The target was a lipoyl-binding domain-containing protein from Planctomycetota.

Target sequence: MIKEIKMPDVGTTVESVILIKWLKKEGEQVKRGESICEVQTDKANVEIESIASGVLLKQIVAEDSEISVGTIIAYIGEPGESIPK

Starting binder: SERARRELLEAQRRVFGEELGGNPAAVRALEEFERENAELLARGMARAGGDPEAIAAVKRVHMLRLKFYIFRKFPDDPEVKARIKRVHRRVLQ

Structure prediction before any mutation:
Amino acid sequence: MIKEIKMPDVGTTVESVILIKWLKKEGEQVKRGESICEVQTDKANVEIESIASGVLLKQIVAEDSEISVGTIIAYIGEPGESIPK
Amino acid sequence: SERARRELLEAQRRVFGEELGGNPAAVRALEEFERENAELLARGMARAGGDPEAIAAVKRVHMLRLKFYIFRKFPDDPEVKARIKRVHRRVLQ
């Protein structure tokens, strides 16, 4: 099944952060707990960990983009699994 | 686009001057921020081209970056933080 990775609350006073870079490529295997991207906040840069294991099927958010807390940023699932459009 | 970039920087400087121009440290911070982020803004605006939604997104990220920069430079100054929040809102409205 497809797992949605959402931007978590990272303990800031702001509702949005900036995606600096992806640390995993589409098609790459990811384990739960591995960092998949780095975001800029009002306090510090923070690495976002995956809550699921599987293949990173889709990077939803481009580097240098604004992300709101709770926004879906990636899909993780089985190799070749269809993702929502 | 170069026009969207110029208009953003003009609005940023005007509104920042109104809100924080009396604070020399904040003015120096704005100057540093603009130098350090000039190329990133230019590349973002070039990628956006003439697309209004893409231009708006570049503006939002740029102004958020400025707000974060000021927050980090003045972590214990509630007045500066309140003022930069107003700058952010006013430039993007």
């Amino acid at each position: 099944m497809i797992k949605e990775i959402k931007m978590p609350d990272v303990g800031t006073t702001v509702e949005s952060v900036i995606l600096i870079k992806w640390l995993k490529k589409e098609g790459e295997q990811v384990k739960r707990g591995e960092s998949i991207c780095e975001v800029q906040t009002d306090k510090a840069n923070v690495e976002i960990e995956s809550i699921a294991s599987g293949v990173l099927l889709k990077q939803i958010v481009a580097e240098d983009s604004e992300i709101s807390v709770g926004t879906i940023i990636a899909y993780i699932g089985e190799p070749g699994e269809s993702i929502p459009k | 686009s170069e026009r969207a970039r110029r208009e953003l920087l003009e609005a940023q400087r005007r509104v920042f001057g109104e809100e924080l121009g009396g604070n020399p440290a904040a003015v120096r911070a704005l100057e540093e921020f603009e130098r350090e982020n000039a190329e990133l803004l230019a590349r973002g605006m070039a990628r956006a081209g003439g697309d209004p939604e893409a231009i708006a997104a570049v503006k939002r990220v740029h102004m958020l970056r400025l707000k974060f920069y000021i927050f980090r430079k003045f972590p214990d100054d509630p007045e500066v933080k309140a003022r930069i929040k107003r700058v952010h809102r006013r430039v993007l409205q």

All structures and changes in binding described here were computed, not measured.

## Step 1: L40->N, F68->V, F71->Y

Binder L40 grazed target D64, F71 touched D42, and F68 lay against V14, V17, I18, Q40, T41 and D42. The variant was predicted to bind more weakly than the starting design, which remained the current lead. The pose shifted: V68 met target S16, I18 and E66, Y71 met I18 and D64, and N40 made no stable contact. Valine may have been too small to anchor the original pose, although no mutation was isolated.

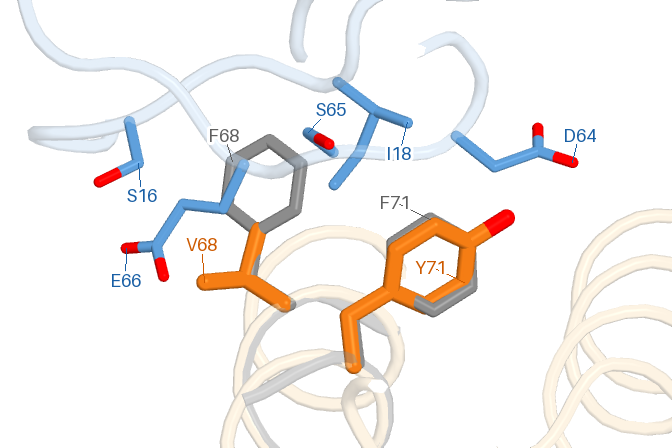
F68->V and F71->Y with the old binder laid onto the new pose, showing old side chains in gray, new ones in orange and target S16, I18, D64, S65 and E66 in blue. Here and below, any dashes link polar atoms that lie close in one sampled model; the text follows the consensus of the predictions, so the two can differ.

## Step 2: R60->N, F71->Y

Binder R60 formed a salt bridge with target E66, and F71 touched D42. Together, the mutations greatly weakened the predicted interaction and were dropped. No reliable pose emerged. Neutral asparagine could not replace the charge pair, a plausible cause, though Y71 may have contributed.

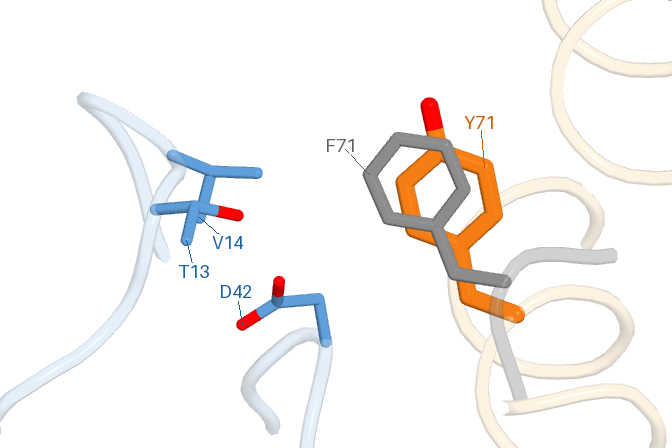
F71->Y beside target T13, V14 and D42.

## Step 3: R60->S

This mutation changed only the binder arginine paired with target E66. It was classed as strongly affinity-reducing in the prediction and discarded. The binder could not be placed with confidence. Serine lacks both arginine's charge and its reach, suggesting that the salt bridge helped hold the complex together.

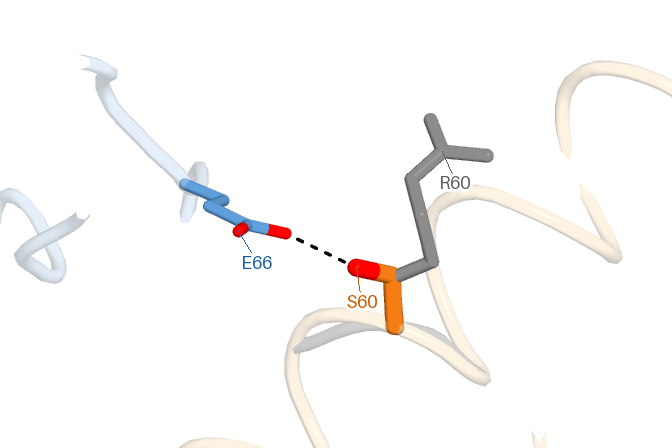
R60->S beside target E66.

## Step 4: R65->Y, F71->A, R72->Y

Binder R65 touched target I18 and formed a salt bridge with D64, while F71 touched D42. R72 hydrogen-bonded to N45 and the backbone of T41 and A44, and rested against K43 and A44. According to the model, the mutations sharply decreased binding, so none was kept. The pose was uncertain. Tyrosine could hardly reproduce R72's several hydrogen bonds, but the three effects could not be separated.

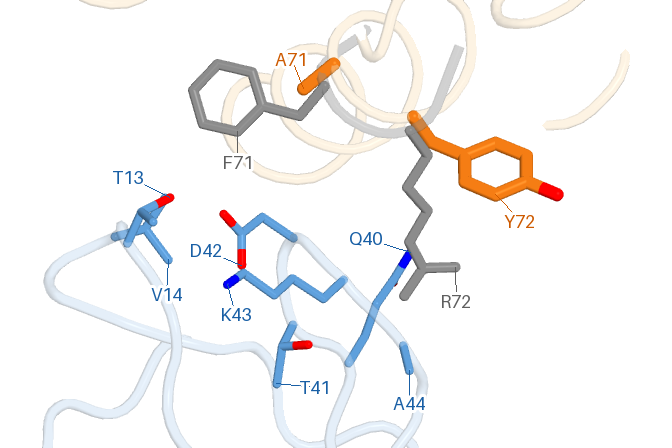
R72->Y and F71->A near target Q40, T41, D42, K43 and A44.

## Step 5: R60->E, F71->Y, R72->A

The original binder residues paired with target E66 (R60), touched D42 (F71) and hydrogen-bonded to T41, A44 and N45 (R72). Relative to the current lead, the predicted interaction was far weaker, and the variant was set aside. It had no dependable pose. Glutamate would be expected to repel E66 and alanine has no side-chain hydrogen-bond donors, so either change could have been responsible.

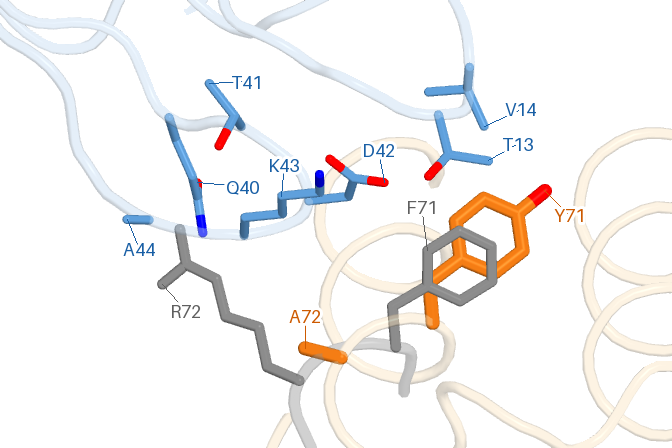
R72->A and F71->Y near target Q40, T41, D42, K43 and A44.

## Step 6: L40->R, R65->Y, F68->N

Binder L40 lightly touched target D64, R65 engaged I18 and D64, and F68 covered the patch around V14, V17 and Q40. The variant was predicted to bind more tightly and became the current lead.

R40 rested against target D64. Y65 lay across I18, I20 and Q40 and hydrogen-bonded to D64, while N68 hydrogen-bonded to Q40 and touched D42. Binder K67 also gained a salt bridge with target E15, and R72 a contact with Q40. Tyrosine plausibly suited a site with two isoleucines beside a carboxylate, but the gain belonged to the three mutations jointly.

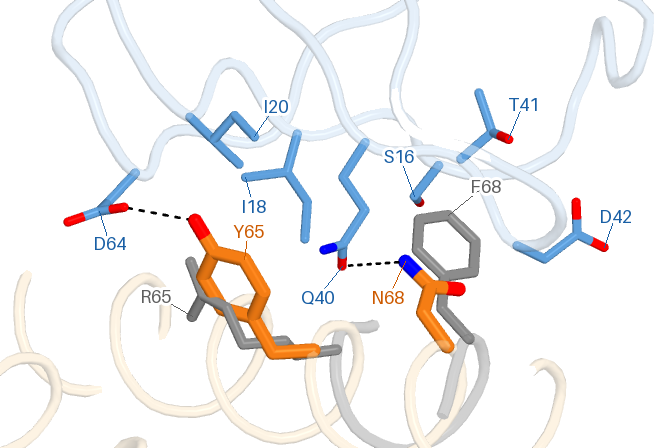
F68->N and R65->Y with target I18, I20, Q40, D42 and D64.

## Step 7: K67->R

Binder K67 formed the salt bridge with target E15. The variant and the current lead were predicted to bind about equally, so lysine stayed. R67 touched target V14 instead, suggesting that the bridge was dispensable or that the new contact offset its loss.

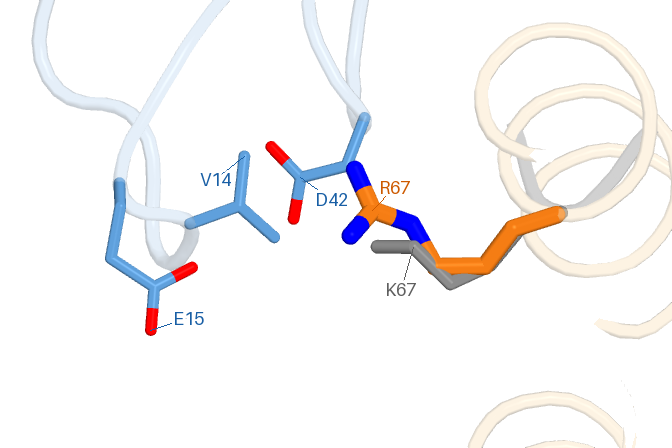
K67->R beside target V14, E15 and D42.

## Step 8: Y65->R, N68->F, H88->P

Binder Y65 engaged target I18, I20, Q40 and D64, N68 engaged Q40 and D42, and H88 had no lasting target contact. The mutations greatly weakened the modelled interaction and were not retained.

R65 and F68 recovered their starting contacts, and P88 stayed clear of the target. Binder R40 lost target D64, K67 lost E15 and R72 lost Q40. Removing tyrosine may have been costly, and proline could have disturbed the binder's fifth helix, but neither explanation was isolated.

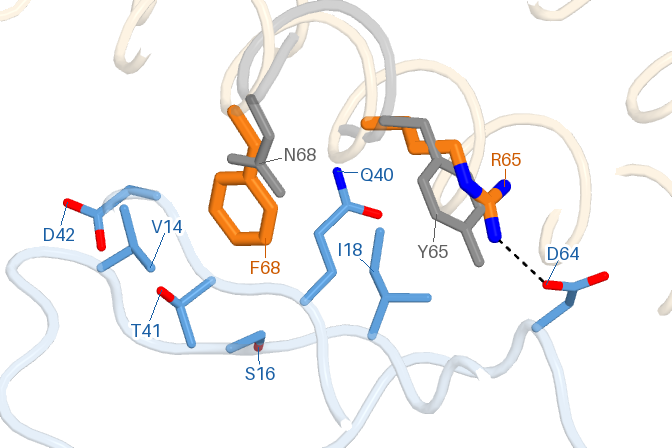
N68->F and Y65->R with target V14, I18, Q40, D42 and D64.

## Step 9: R40->H

Binder R40, in the third helix, lay against target D64. Histidine was classed as strongly affinity-reducing by prediction and was discarded. No trustworthy pose was found. The shorter, mostly neutral side chain may have complemented the aspartate less well.

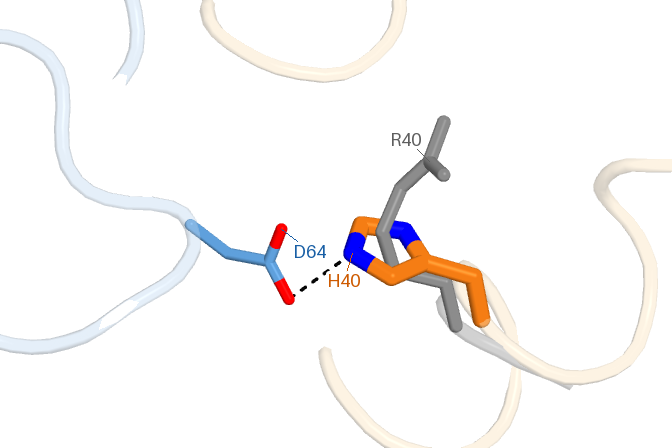
R40->H beside target D64.

## Step 10: V61->N, L64->Y, R72->N

Binder V61 touched target D64, S65 and E66, and L64 touched S16, I18 and E66. R72 contacted Q40 and hydrogen-bonded to T41, A44 and N45. The model indicated a large decrease in binding, leaving the current lead unchanged. The variant's placement was unreliable. Added polarity at 61, added bulk at 64 or lost reach at 72 could each have contributed.

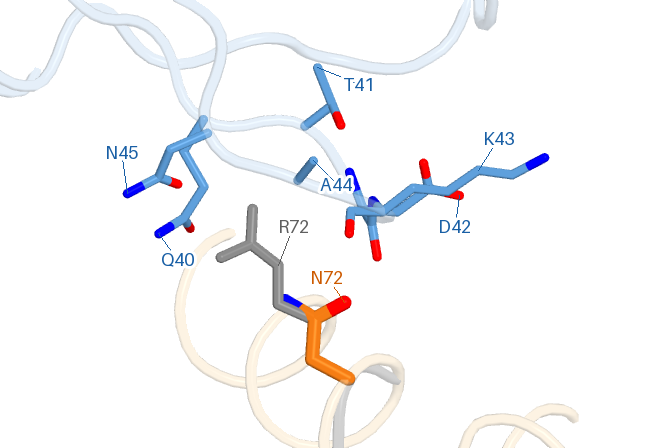
R72->N with the variant laid onto the earlier design's pose, near target Q40, T41, A44 and N45.

## Step 11: R40->Q

The binder arginine resting against target D64 was replaced with glutamine. Relative to the current lead, this made the predicted interaction much weaker, and arginine was kept. Again the pose was unresolved. Both this and the histidine result suggested a benefit from positive charge, although the starting design had docked with leucine here, so charge was not a general requirement.

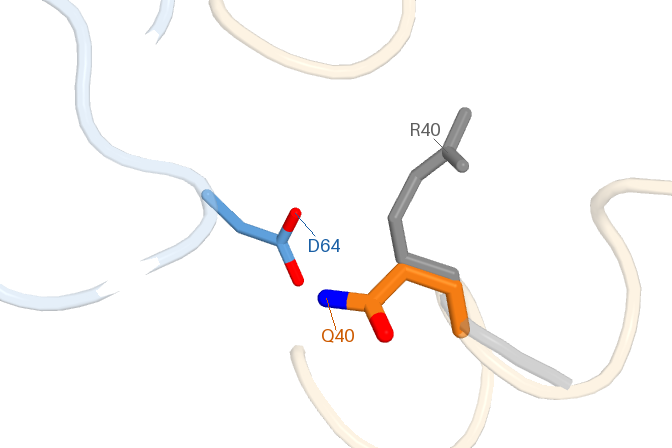
R40->Q beside target D64, with the variant laid onto the earlier design's pose.

## Step 12: V61->I

Binder V61 sat against target D64, S65 and E66. The variant was predicted to bind far more loosely and was dropped. No credible pose remained. Isoleucine adds only one carbon, so the site may have had little spare room.

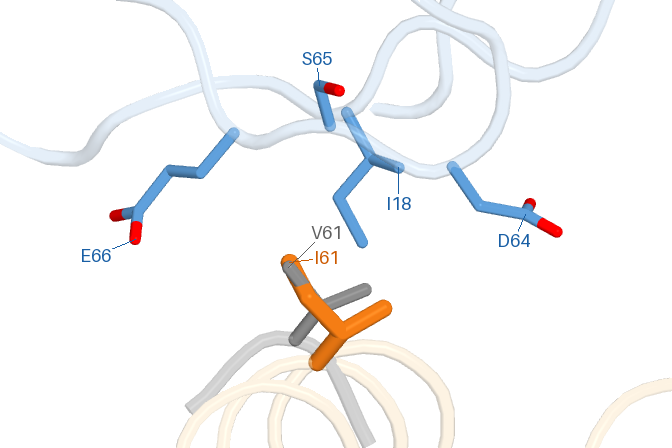
V61->I with target I18, D64, S65 and E66.

## Step 13: Y65->I

Binder Y65 covered target I18, I20 and Q40 and hydrogen-bonded to D64. Compared with the current lead, the variant had much weaker predicted binding, so tyrosine stayed. The model could not settle on a pose. Isoleucine kept the hydrophobic character but lacked the ring and hydroxyl, which probably both served this mixed surface.

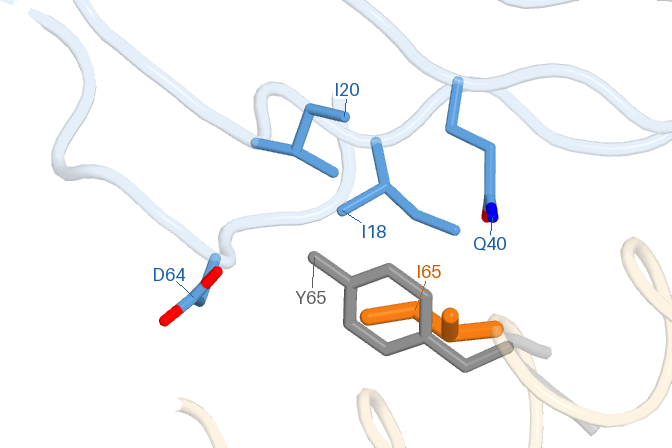
Y65->I with target I18, I20, Q40 and D64.

## Step 14: G44->L

Binder G44, in the third helix, made no persistent target contact. The mutation strengthened the predicted interaction and was carried forward. L44 reached target D64, while binder V61 lost its contact with D64 and K67 lost its bridge to E15. Leucine may have filled empty space at the interface, and it also favors helices more than glycine does.

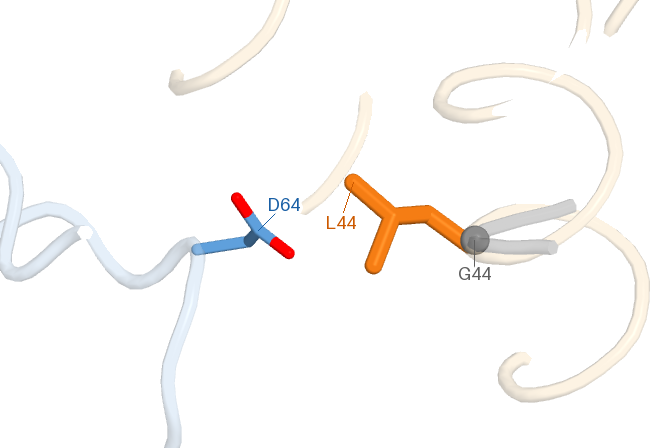
G44->L beside target D64.

## Step 15: Y65->L

Binder Y65 still spanned target I18, I20 and Q40 and hydrogen-bonded to D64. Leucine was predicted to be strongly affinity-reducing and was not adopted. L65 retained only the I18 contact, and a new salt bridge from binder R40 to target D64 did not make up the difference. As with isoleucine, an aliphatic side chain seemed unable to replace tyrosine's reach and hydrogen bond.

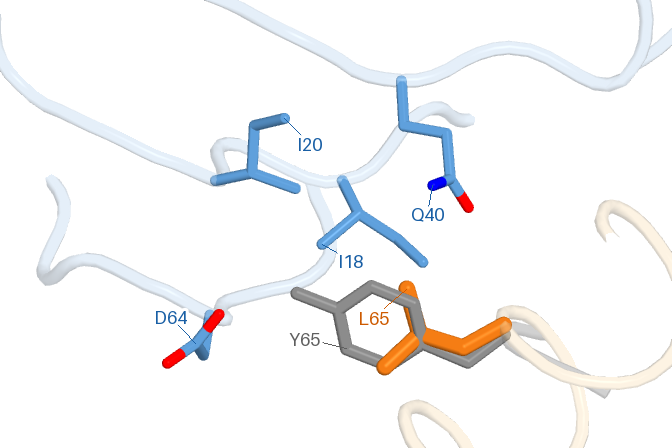
Y65->L with target I18, I20, Q40 and D64.

## Step 16: L44->F, Y65->F

Binder L44 touched target D64, and Y65 hydrogen-bonded to it while covering I18, I20 and Q40. According to the model, the pair greatly decreased binding, and both were discarded. No convincing pose was obtained. F65 lacked the hydroxyl and F44 may have crowded the same aspartate, so the hydroxyl's own contribution remained uncertain.

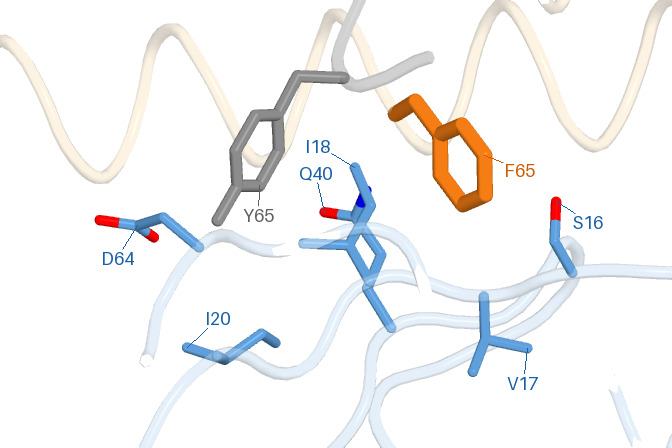
Y65->F with target I18, I20, Q40 and D64.

## Step 17: A38->P, N68->F

Binder A38 lay in a loop without stable target contacts, while N68 hydrogen-bonded to target Q40 and touched Q40 and D42. Relative to the current lead, the predicted interaction was stronger, and both mutations were kept.

F68 again covered target V14, V17, I18, Q40, T41 and D42, and P38 made no lasting contact. Binder R47 gained a hydrogen bond to the backbone of target E63, while R40 lost D64. The ring's broader coverage or a stiffer loop could explain the gain. The loss in step 8, which also restored F68, therefore probably involved its accompanying mutations.

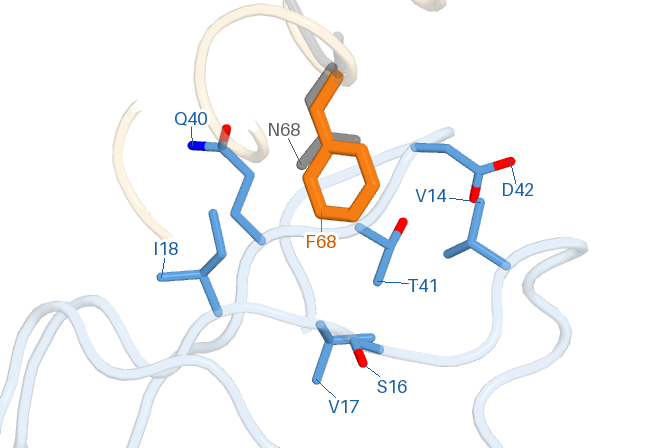
N68->F with target V14, V17, I18, Q40, T41 and D42.

## What the target favored

The best design came from step 17 and differed from the start by A38->P, L40->R, G44->L and R65->Y. It had a confidently modelled interface and far stronger predicted binding than the start.

Final binder: SERARRELLEAQRRVFGEELGGNPAAVRALEEFERENPERLARLMARAGGDPEAIAAVKRVHMLYLKFYIFRKFPDDPEVKARIKRVHRRVLQ

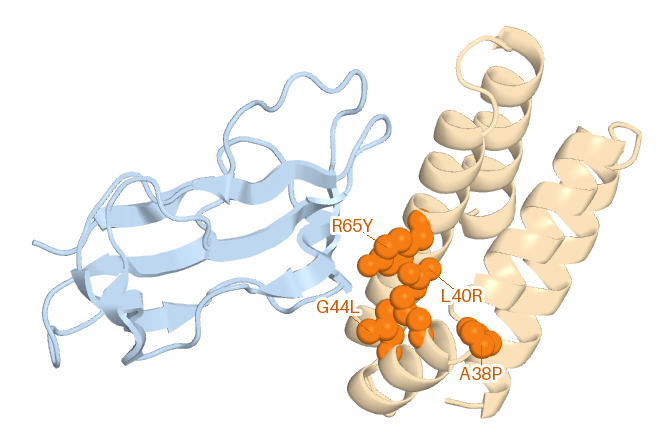
The final complex, with the target in pale blue, the binder in pale orange and side chains that differ from the start as orange spheres.

The binder's fourth helix carried most of the interface. The predictions favored arginine at 60 to pair with target E66, a compact valine at 61 against I18 and S65, and tyrosine at 65 to cover I18, I20 and Q40 while hydrogen-bonding to D64. The best design also had phenylalanine at 68 over the V14, V17 and I18 patch, though asparagine was tolerated. It retained L64 against target S16, I18 and E66, F71 against D42, and R72 as a long hydrogen-bond donor to T41, A44 and N45. These three were never changed alone.

On the third helix, the predictions favored leucine at 44 against target D64, accompanied by a salt bridge from binder R43 to D64 and a hydrogen bond from R47 to the E63 backbone. They argued against removing the charge at 60, enlarging 61, placing aliphatic residues at 65, or replacing R40 with histidine or glutamine, although R40's final contacts did not explain its value.